# Mutating an antibody Fv against a periplasmic heavy metal sensor

The target, a periplasmic heavy metal sensor from Chitinophagaceae: MKKIFYILLFTFSLSSVSFAQEDDDPGGKLRDKMIEFIQDRLGLSKAEAQKFQPVFLDYLKDMRNTKQQFKGDKLILQQKIVDLRIRYRDQFKPIIGEKRSNAVFQHERDFVEKAIQERNDRLQNRQQEGRANKKTGLLQ

The starting antibody Fv: VH: QVQLQESGPGLVKPSQTLSLTCSFSGFSRSSSSYGLGWIRQPSGKGLEWLAYITDTGREYYNPSLKSRLTISKDTSKNQVSLKITSVTAADTAVYFCARSGIFGWIYWGQGTLVTVSS VL: DIQMTQSTSSLSASVGDRVTITCRASQRQNSLVAWYQQKPGKAVKLLIYYSDKLESGVPSRFSGSGSGTDYTLTISSLQQEDFATYFCQQDSSLTFTFGQGTKLEIK

A model of the two together, with the target as the first chain:
């Protein structure tokens, strides 16, 4: 499960970056919902959220660049991602404190998982409706 | 099954406070960080989002109406409430309770008509 | 402050026609646009999310497309039950702005 989640996150992030750049709009709007989700789960005050948001946006930019730069070497990419997250955790600490800084990336993963699950659930419901409709049609 | 049901006064006099309640059930687990919101349709107009409250109690308001709106949640009763102060005829509308996901407003109540008239 | 504009307030078409309803956003939406159907006396129904994804229970004759500021809802073969008002909505921020609606009338 965790490896599949990381693979889906990596693939999802690359696809999102590609589409956003083709539309010439900076960053995906899903990014904004991710930031609001993280701030909500961390219980940030308005003042904390205002300081946190630009640092997290910088993190997302650096993550995109890192994935592009090291896309040809999966092991080095994994090392660089860990190093990047450690550096940004240290930048979050003076804004939101150590305890909440340690939780940022789990909430990032939780948001991506929720988005994937929401789409999967809605796709599964539609597929099951199609099967039920075919069974009903066969009985007629 | 997700069920949303609005409850409101039907008729409110100008300058009074309009109070609405949404009773909800059937949500799959607290997986919703997205919570519940209120959307209205004034006579002769389209849909207008009013307010949204998350599972953890963070409140978001339509900026054009923010000074008049208060959203609150009672988790023990599975209810979300909206108050609109100082109502006028412009607040006459059908009021919908709805549940937002990451992608769109997925479930809607049937709506409740509120008329602001002397 | 993101405005969503549906320039056509009313549209007439016949059963079997291909119908396209348009929506323009005042700012780029990165495909976070939703479409809703409202029939008289019925709850609002989500049709399309994320610009082009069909919600559960929505017939396959409905489709969505678009990017940036320009989005469309298409009904490939209009049916009598599709007589309704259709709203677009920006789904990119927590201020959730809707278009004014396009009423689809069947000749």
């Amino acid at each position: 499960m965790k490896k599949i989640f990381y693979i889906l996150l990596f693939t999802f992030s690359l696809s999102s970056v590609s589409f956003a750049q083709e539309d010439d709009d900076p960053g995906g709007k899903l990014r904004d919902k991710m930031i609001e989700f993280i701030q909500d789960r961390l219980g940030l005050s308005k003042a904390e959220a205002q300081k946190f948001q630009p640092v997290f946006l910088d993190y997302l930019k650096d993550m995109r660049n890192t994935k592009q730069q090291f896309k040809g070497d999966k092991l080095i990419l994994q090392q660089k991602i860990v190093d990047l997250r450690i550096r940004y955790r240290d930048q979050f600490k003076p804004i939101i404190g150590e305890k909440r800084s340690n939780a940022v990336f789990q909430h990032e993963r939780d948001f991506v998982e929720k988005a994937i699950q929401e789409r999967n659930d809605r796709l599964q419901n539609r597929q099951q409706e199609g099967r039920a409709n075919k069974k009903t049609g066969l009985l007629q | 099954q997700v069920q949303l049901q609005e409850s409101g006064p039907g008729l409110v006099k100008p300058s009074q406070t309009l109070s609405l309640t949404c009773s909800f059930s059937g949500f799959s687990r607290s997986s919703s960080s997205y919570g519940l919101g209120w959307i209205r349709q004034p006579s002769g107009k389209g849909l207008e989002w009013l307010a949204y409250i998350t599972d953890t109690g963070r409140e978001y308001y339509n900026p054009s109406l923010k000074s008049r709106l208060t959203i609150s949640k009672d988790t023990s009763k599975n209810q979300v409430s909206l108050k609109i102060t100082s109502v006028t005829a412009a607040d006459t509308a059908v009021y919908f309770c709805a549940r937002s996901g990451i992608f769109g407003w997925i479930y809607w109540g049937q709506g409740t008509l509120v008329t602001v008239s002397s | 402050d993101i405005q969503m504009t549906q320039s056509t307030s009313s549209l007439s078409a016949s059963v079997g026609d291909r119908v396209t309803i348009t929506c323009r956003a005042s700012q780029r939406q990165n495909s976070l646009v939703a479409w809703y159907q409202q029939k008289p006396g019925k709850a609002v129904k989500l049709l399309i999310y994320y610009s082009d994804k069909l919600e559960s229970g929505v017939p396959s004759r409905f489709s969505g497309s678009g990017s940036g500021t320009d989005y469309t809802l298409t009904i490939s073969s209009l049916q009598q039950e599709d007589f309704a008002t259709y709203f677009c909505q920006q789904d990119s921020s927590l201020t959730f702005t809707f278009g004014q609606g396009t009423k689809l009338e069947i000749k």

The site is mostly helical. One target stretch presents K29, L30, K33, E36 and D40, while another runs from F111 to E129 and includes R119, R122 and R126.

Binder residues are labelled heavy or light, and numbering is sequential along each chain. Every structure and effect on binding here is a computational prediction rather than a measurement. Each variant is compared with the parent sequence, the best design up to that point.

## Heavy F103Y

Problem: Is heavy F103Y expected to increase affinity?

Solution: No; no change is expected. Both rings lie against target L30 and E118, and the backbone hydrogen bonds to target E118 and R122 persist. Tyrosine trades contact with target A115 for R119, apparently an even exchange. The parent sequence stays.

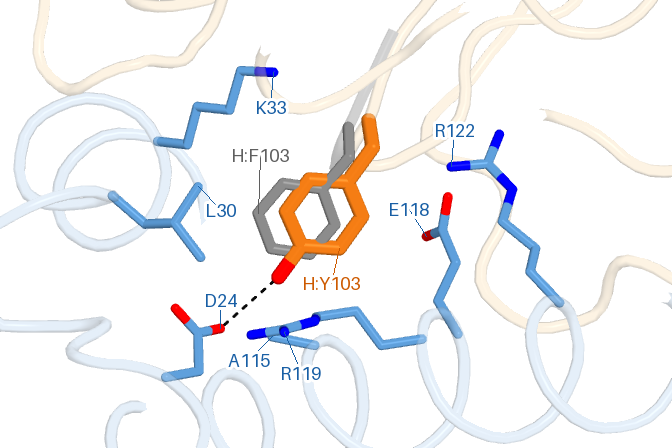
Heavy F103Y, with the old side chain gray, the new one orange, and target residues including L30, E118 and R119 blue. Only one of the repeated predictions is pictured each time, with dashes for its possible hydrogen bonds; a bond that most other predictions lack is treated as absent in the text.

## Light R28Q and S92D

Problem: If light R28Q and S92D were the only differences, would binding remain the same?

Solution: No, it is predicted to fall sharply. Light R28 forms a salt bridge with target D24, which glutamine cannot do. Light S92 grazes target K29 and D32, and the latter might repel aspartate. The variant cannot be placed reliably, so both explanations are tentative.

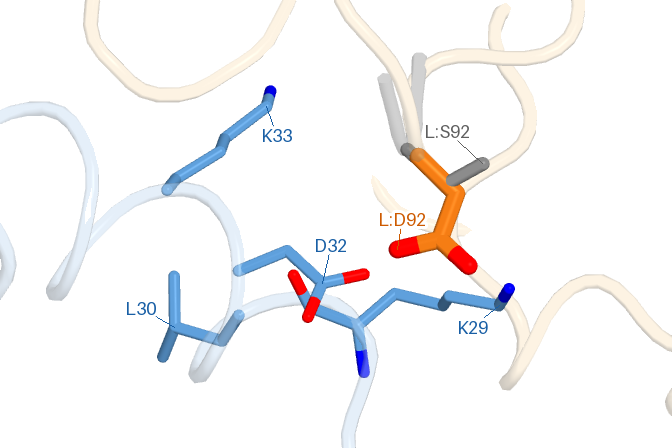
Light S92D, overlaid on the parent's pose near target K29 and D32.

## Heavy T54S and F103L

Problem: Is the effect of heavy T54S and F103L on affinity positive, negative, or null?

Solution: Null, as modelled. Serine preserves the hydrogen bond to target D40. Leucine keeps the backbone bonds and contact with target L30, but no longer packs against A115 or E118. The binder shifts, and new contacts with target R41 and K29 may compensate.

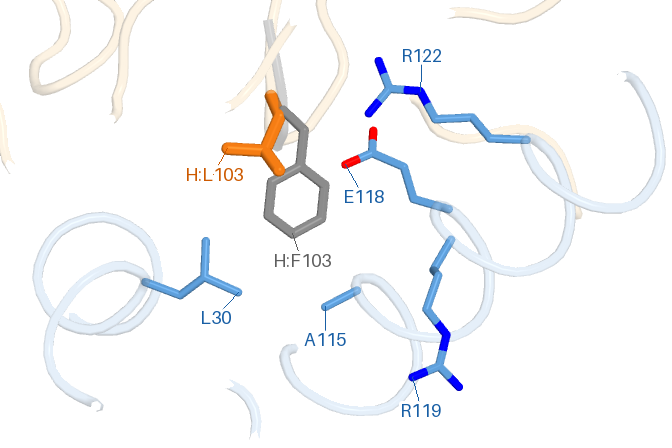
Heavy F103L beside target L30, A115 and E118.

## Light D91A

Problem: For binding, is the light D91A variant an upgrade or a downgrade?

Solution: A large predicted downgrade. Light D91 holds target K33 through a salt bridge and a backbone hydrogen bond. Alanine removes the charge and leaves no dependable binding geometry, suggesting that this pairing anchors the interface.

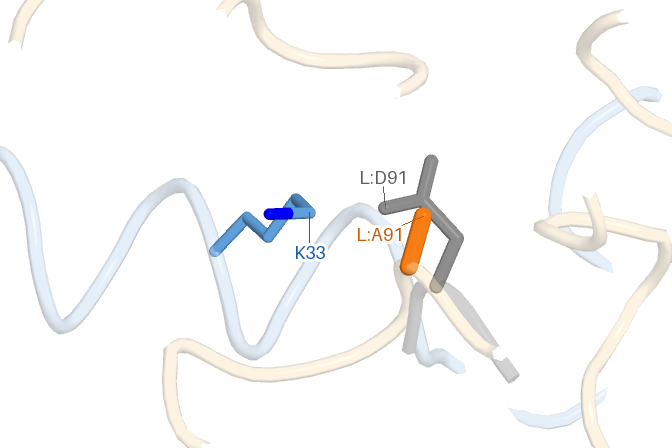
Light D91A beside target K33.

## Heavy S31W and I102F

Problem: Is the Fv a worse binder after heavy S31W and I102F?

Solution: Yes, it is predicted to bind worse. Heavy I102 nestles among target F111, K114, A115 and E118, whereas heavy S31 only brushes K114. Larger rings may crowd this surface, but the variant's placement is uncertain and neither mutation is tested alone.

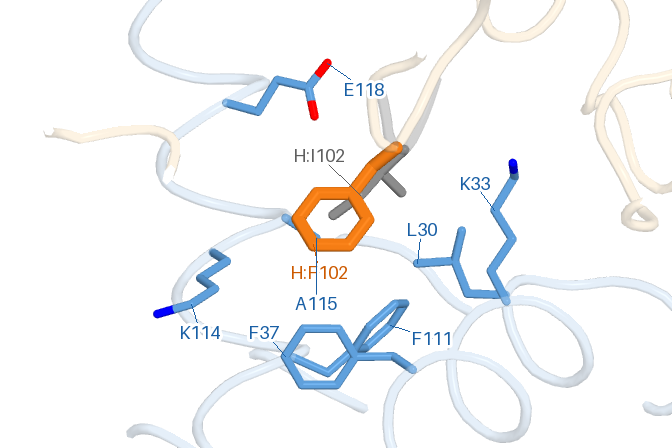
Heavy I102F among target F111, K114, A115 and E118.

## Heavy F103R and light S56Y

Problem: Do heavy F103R and light S56Y make the binder stickier?

Solution: No, it is modelled as far less sticky, with no trustworthy arrangement on the target. Arginine would bring charge against nonpolar target L30 and A115, and tyrosine might disrupt the serine's hydrogen bond to target E129.

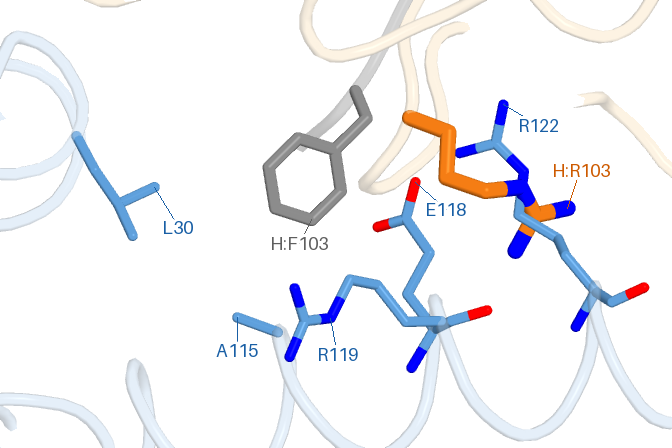
Heavy F103R, overlaid on the parent's pose near target L30, A115 and R119.

## Light N30E

Problem: Is light N30E expected to increase affinity?

Solution: Yes, an increase is expected. Both side chains rest against target K29, but glutamate's negative charge plausibly suits that lysine better. Light Y50 also gains a hydrogen bond to target K29, and heavy I102 reaches target L30. This variant becomes the parent sequence.

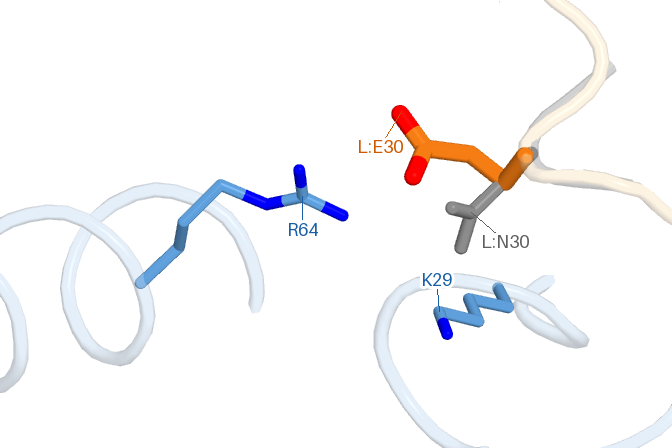
Light N30E near target K29 and R64, with the old binder overlaid on the new pose.

## Heavy Y60H and light K53L

Problem: With only heavy Y60H and light K53L changed, would binding remain the same?

Solution: No, predicted binding increases. Histidine hydrogen-bonds to target E36, where the parent's tyrosine only packs, and heavy R58 gains a salt bridge to the same glutamate. Leucine leans on target R119, replacing a lysine that has no stable contact and may be repelled there. Either could help, and both carry forward.

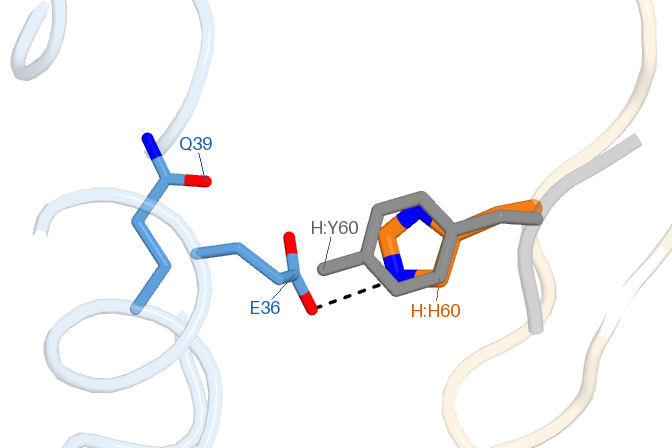
Heavy Y60H beside target E36 and Q39.

## Heavy F103W and light D91Q

Problem: Is the effect of heavy F103W and light D91Q positive, negative, or null?

Solution: Strongly negative for computed affinity. Glutamine gives up both bonds to target K33, tryptophan loses the backbone bonds to target E118 and R122, and the binder moves. The lost charge echoes light D91A, though the bulkier ring may contribute.

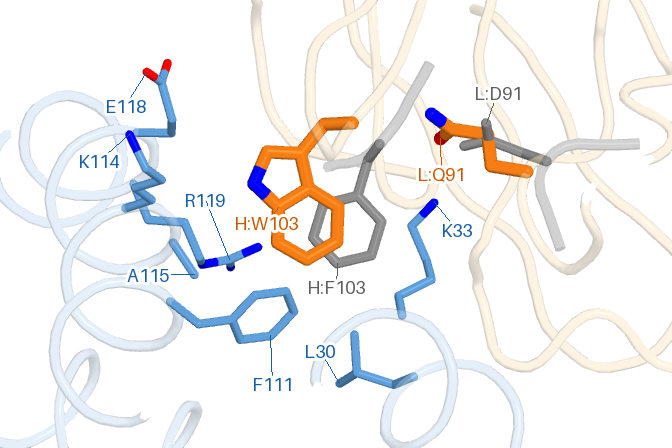
Heavy F103W and light D91Q near target L30, K33 and E118.

## Heavy R58M and light E55Q

Problem: Is the variant with heavy R58M and light E55Q an upgrade or a downgrade?

Solution: A large downgrade in predicted binding. Methionine still touches target D40 but forfeits arginine's salt bridges to E36 and D40. Glutamine reduces the salt bridge with target R122 to a hydrogen bond. The binder shifts, and heavy H60 leaves target E36. Lost charge pairing is the likely cause.

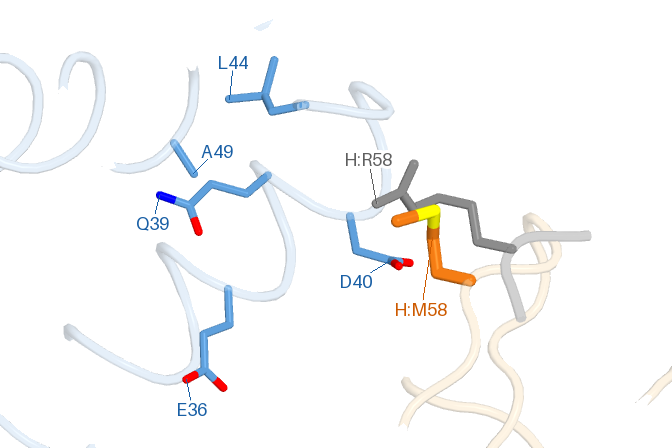
Heavy R58M beside target E36, Q39 and D40.

## Heavy F103Y and light S31L

Problem: Is the Fv a worse binder after heavy F103Y and light S31L?

Solution: No, it is predicted to bind better. Tyrosine adds contact with target R119 and a hydrogen bond to the backbone of A115. Leucine skims target K29, where serine has no lasting contact. Light Y50 and S92 gain hydrogen bonds to target R119 and the K29 backbone, respectively. Heavy F103Y alone is neutral in the starting design, so it cannot simply take the credit. Both mutations carry forward.

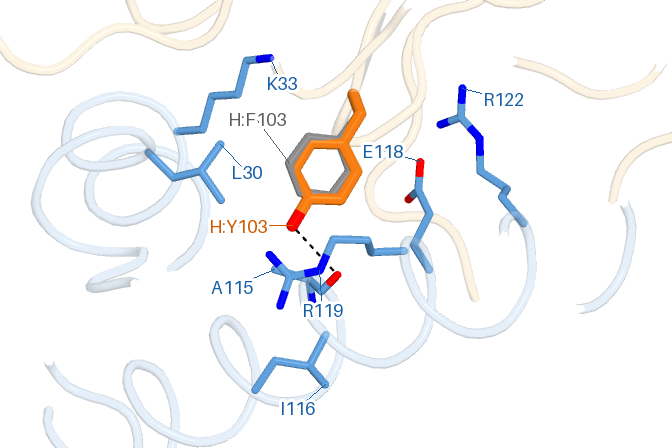
Heavy F103Y among target L30, A115 and R119.

## Heavy Y34H and light D91E

Problem: Do heavy Y34H and light D91E make the binder stickier?

Solution: No, far less sticky by prediction. Histidine gains a hydrogen bond to target E118, and glutamate keeps the salt bridge to target K33. However, light position 91 and heavy I102 lose their backbone bonds to K33, and heavy Y103 loses its own to E118. The acid's length may matter, although heavy Y34H could share the blame.

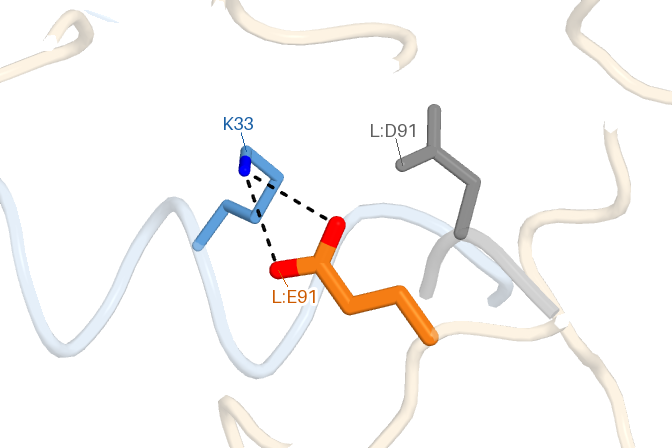
Light D91E beside target K33.

## Heavy Y103F

Problem: Is heavy Y103F expected to increase affinity?

Solution: No; no change is expected. Removing the hydroxyl costs the bond to target A115 and contact with R119, so these appear dispensable. That points to light S31L as the source of the earlier gain, though its slight contact does not explain why. The parent sequence keeps tyrosine.

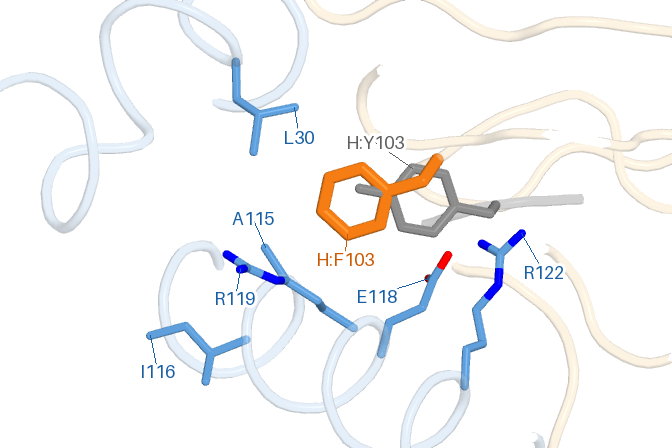
Heavy Y103F beside target A115 and R119.

## Light Y50D and L94Y

Problem: If light Y50D and L94Y were the only differences, would binding remain the same?

Solution: No, computed binding drops steeply. Aspartate forms salt bridges with target K29 and R119 but sacrifices the ring's packing against R119. Light Y94 keeps leucine's contact with target E36 but not K33. Heavy R58, I102 and Y103 each lose an interaction too, so the losses seem to outweigh the new bridges.

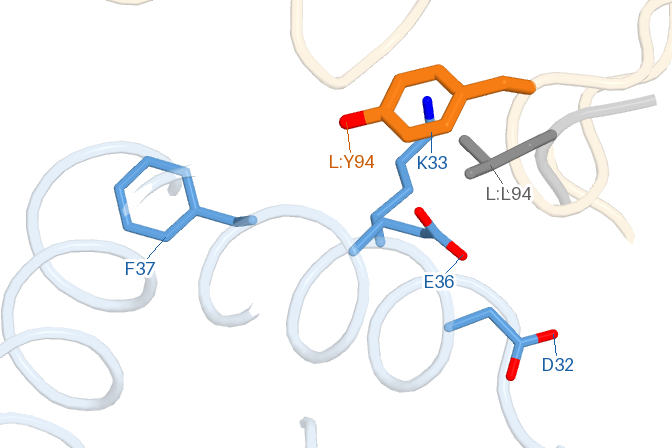
Light L94Y beside target K33 and E36.

## Heavy Y34W and I106F

Problem: Is the effect of heavy Y34W and I106F on affinity positive, negative, or null?

Solution: The predicted effect is null. Tryptophan drops a marginal contact with target E118, and phenylalanine only grazes target R122, where isoleucine packs. Neither contact seems decisive, and the parent sequence stays.

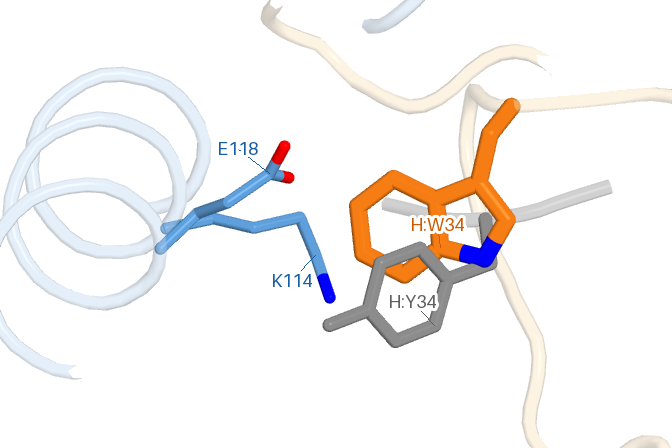
Heavy Y34W near target K114 and E118.

## Heavy Y103L and I106R

Problem: Is the variant with heavy Y103L and I106R an upgrade or a downgrade?

Solution: A large downgrade in modelled binding. Leucine keeps the backbone bonds and most of tyrosine's packing, while arginine sets a positive charge beside target R122. Since an earlier variant tolerates heavy L103, repulsion is the likelier cause.

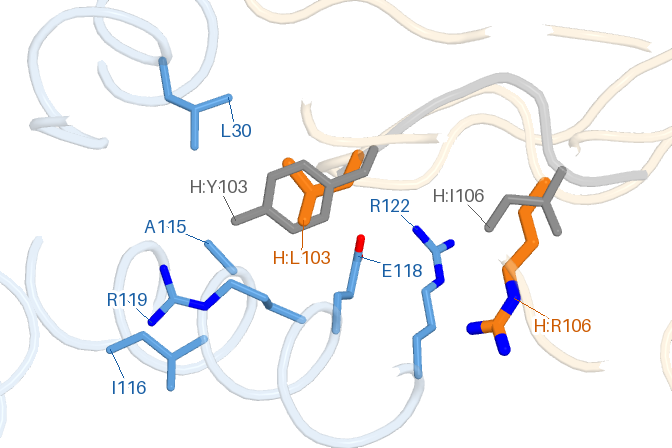
Heavy Y103L and I106R near target L30, E118 and R122.

## Heavy T56S and light L32F

Problem: Is the Fv a worse binder after heavy T56S and light L32F?

Solution: Yes, it is expected to bind far worse. Serine retains threonine's contacts with target D40, and phenylalanine adds one with target K33. Yet the binder shifts: heavy Y103 leaves target L30, and light E55 and S92 each lose a hydrogen bond. Crowding by the ring is plausible but unproven.

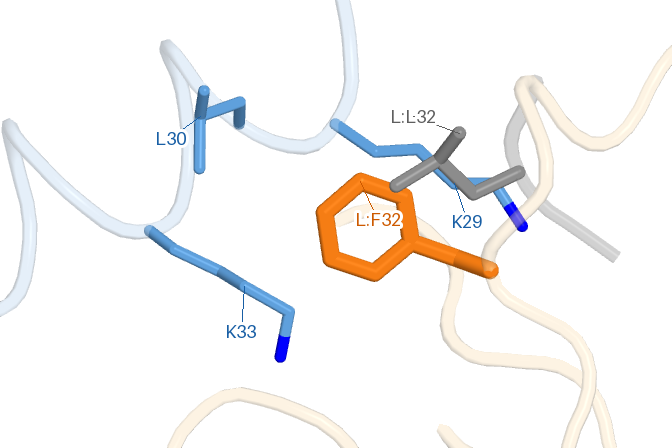
Light L32F beside target K29, L30 and K33.

## What the target wants

The best design carries heavy Y60H and F103Y with light N30E, S31L and K53L. It has a confidently modelled interface and is predicted to bind far better than the start.

Its sequence: VH: QVQLQESGPGLVKPSQTLSLTCSFSGFSRSSSSYGLGWIRQPSGKGLEWLAYITDTGREHYNPSLKSRLTISKDTSKNQVSLKITSVTAADTAVYFCARSGIYGWIYWGQGTLVTVSS VL: DIQMTQSTSSLSASVGDRVTITCRASQRQELLVAWYQQKPGKAVKLLIYYSDLLESGVPSRFSGSGSGTDYTLTISSLQQEDFATYFCQQDSSLTFTFGQGTKLEIK

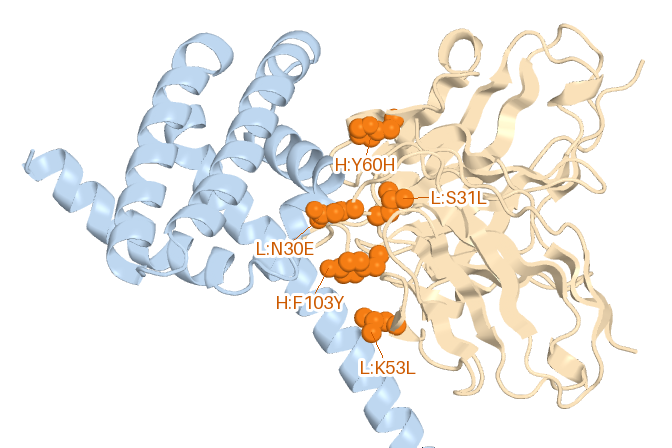
The final complex, with the target pale blue, the binder pale orange, and side chains that differ from the start as orange spheres.

The predictions favor matched charges, most clearly aspartate at light 91 against target K33 and glutamate at light 30 near target K29 and R64. Paired mutations also support heavy R58 beside target E36 and D40, light E55 against target R122, heavy H60 at target E36, and light L53 against target R119. Leucine appears helpful at light 31.

Around target L30 and A115, they favor isoleucine at heavy 102, leucine at light 32, and phenylalanine or tyrosine at heavy 103, where leucine can also serve. The backbone hydrogen bonds from heavy 102 and 103 appear worth preserving, as do light Y50 and L94.

They disfavor removing the acid at light 91. With less certainty, because the mutations come in pairs, they also disfavor lengthening that acid, placing arginine at heavy 103 or 106, and adding bulk at heavy 102 or light 32.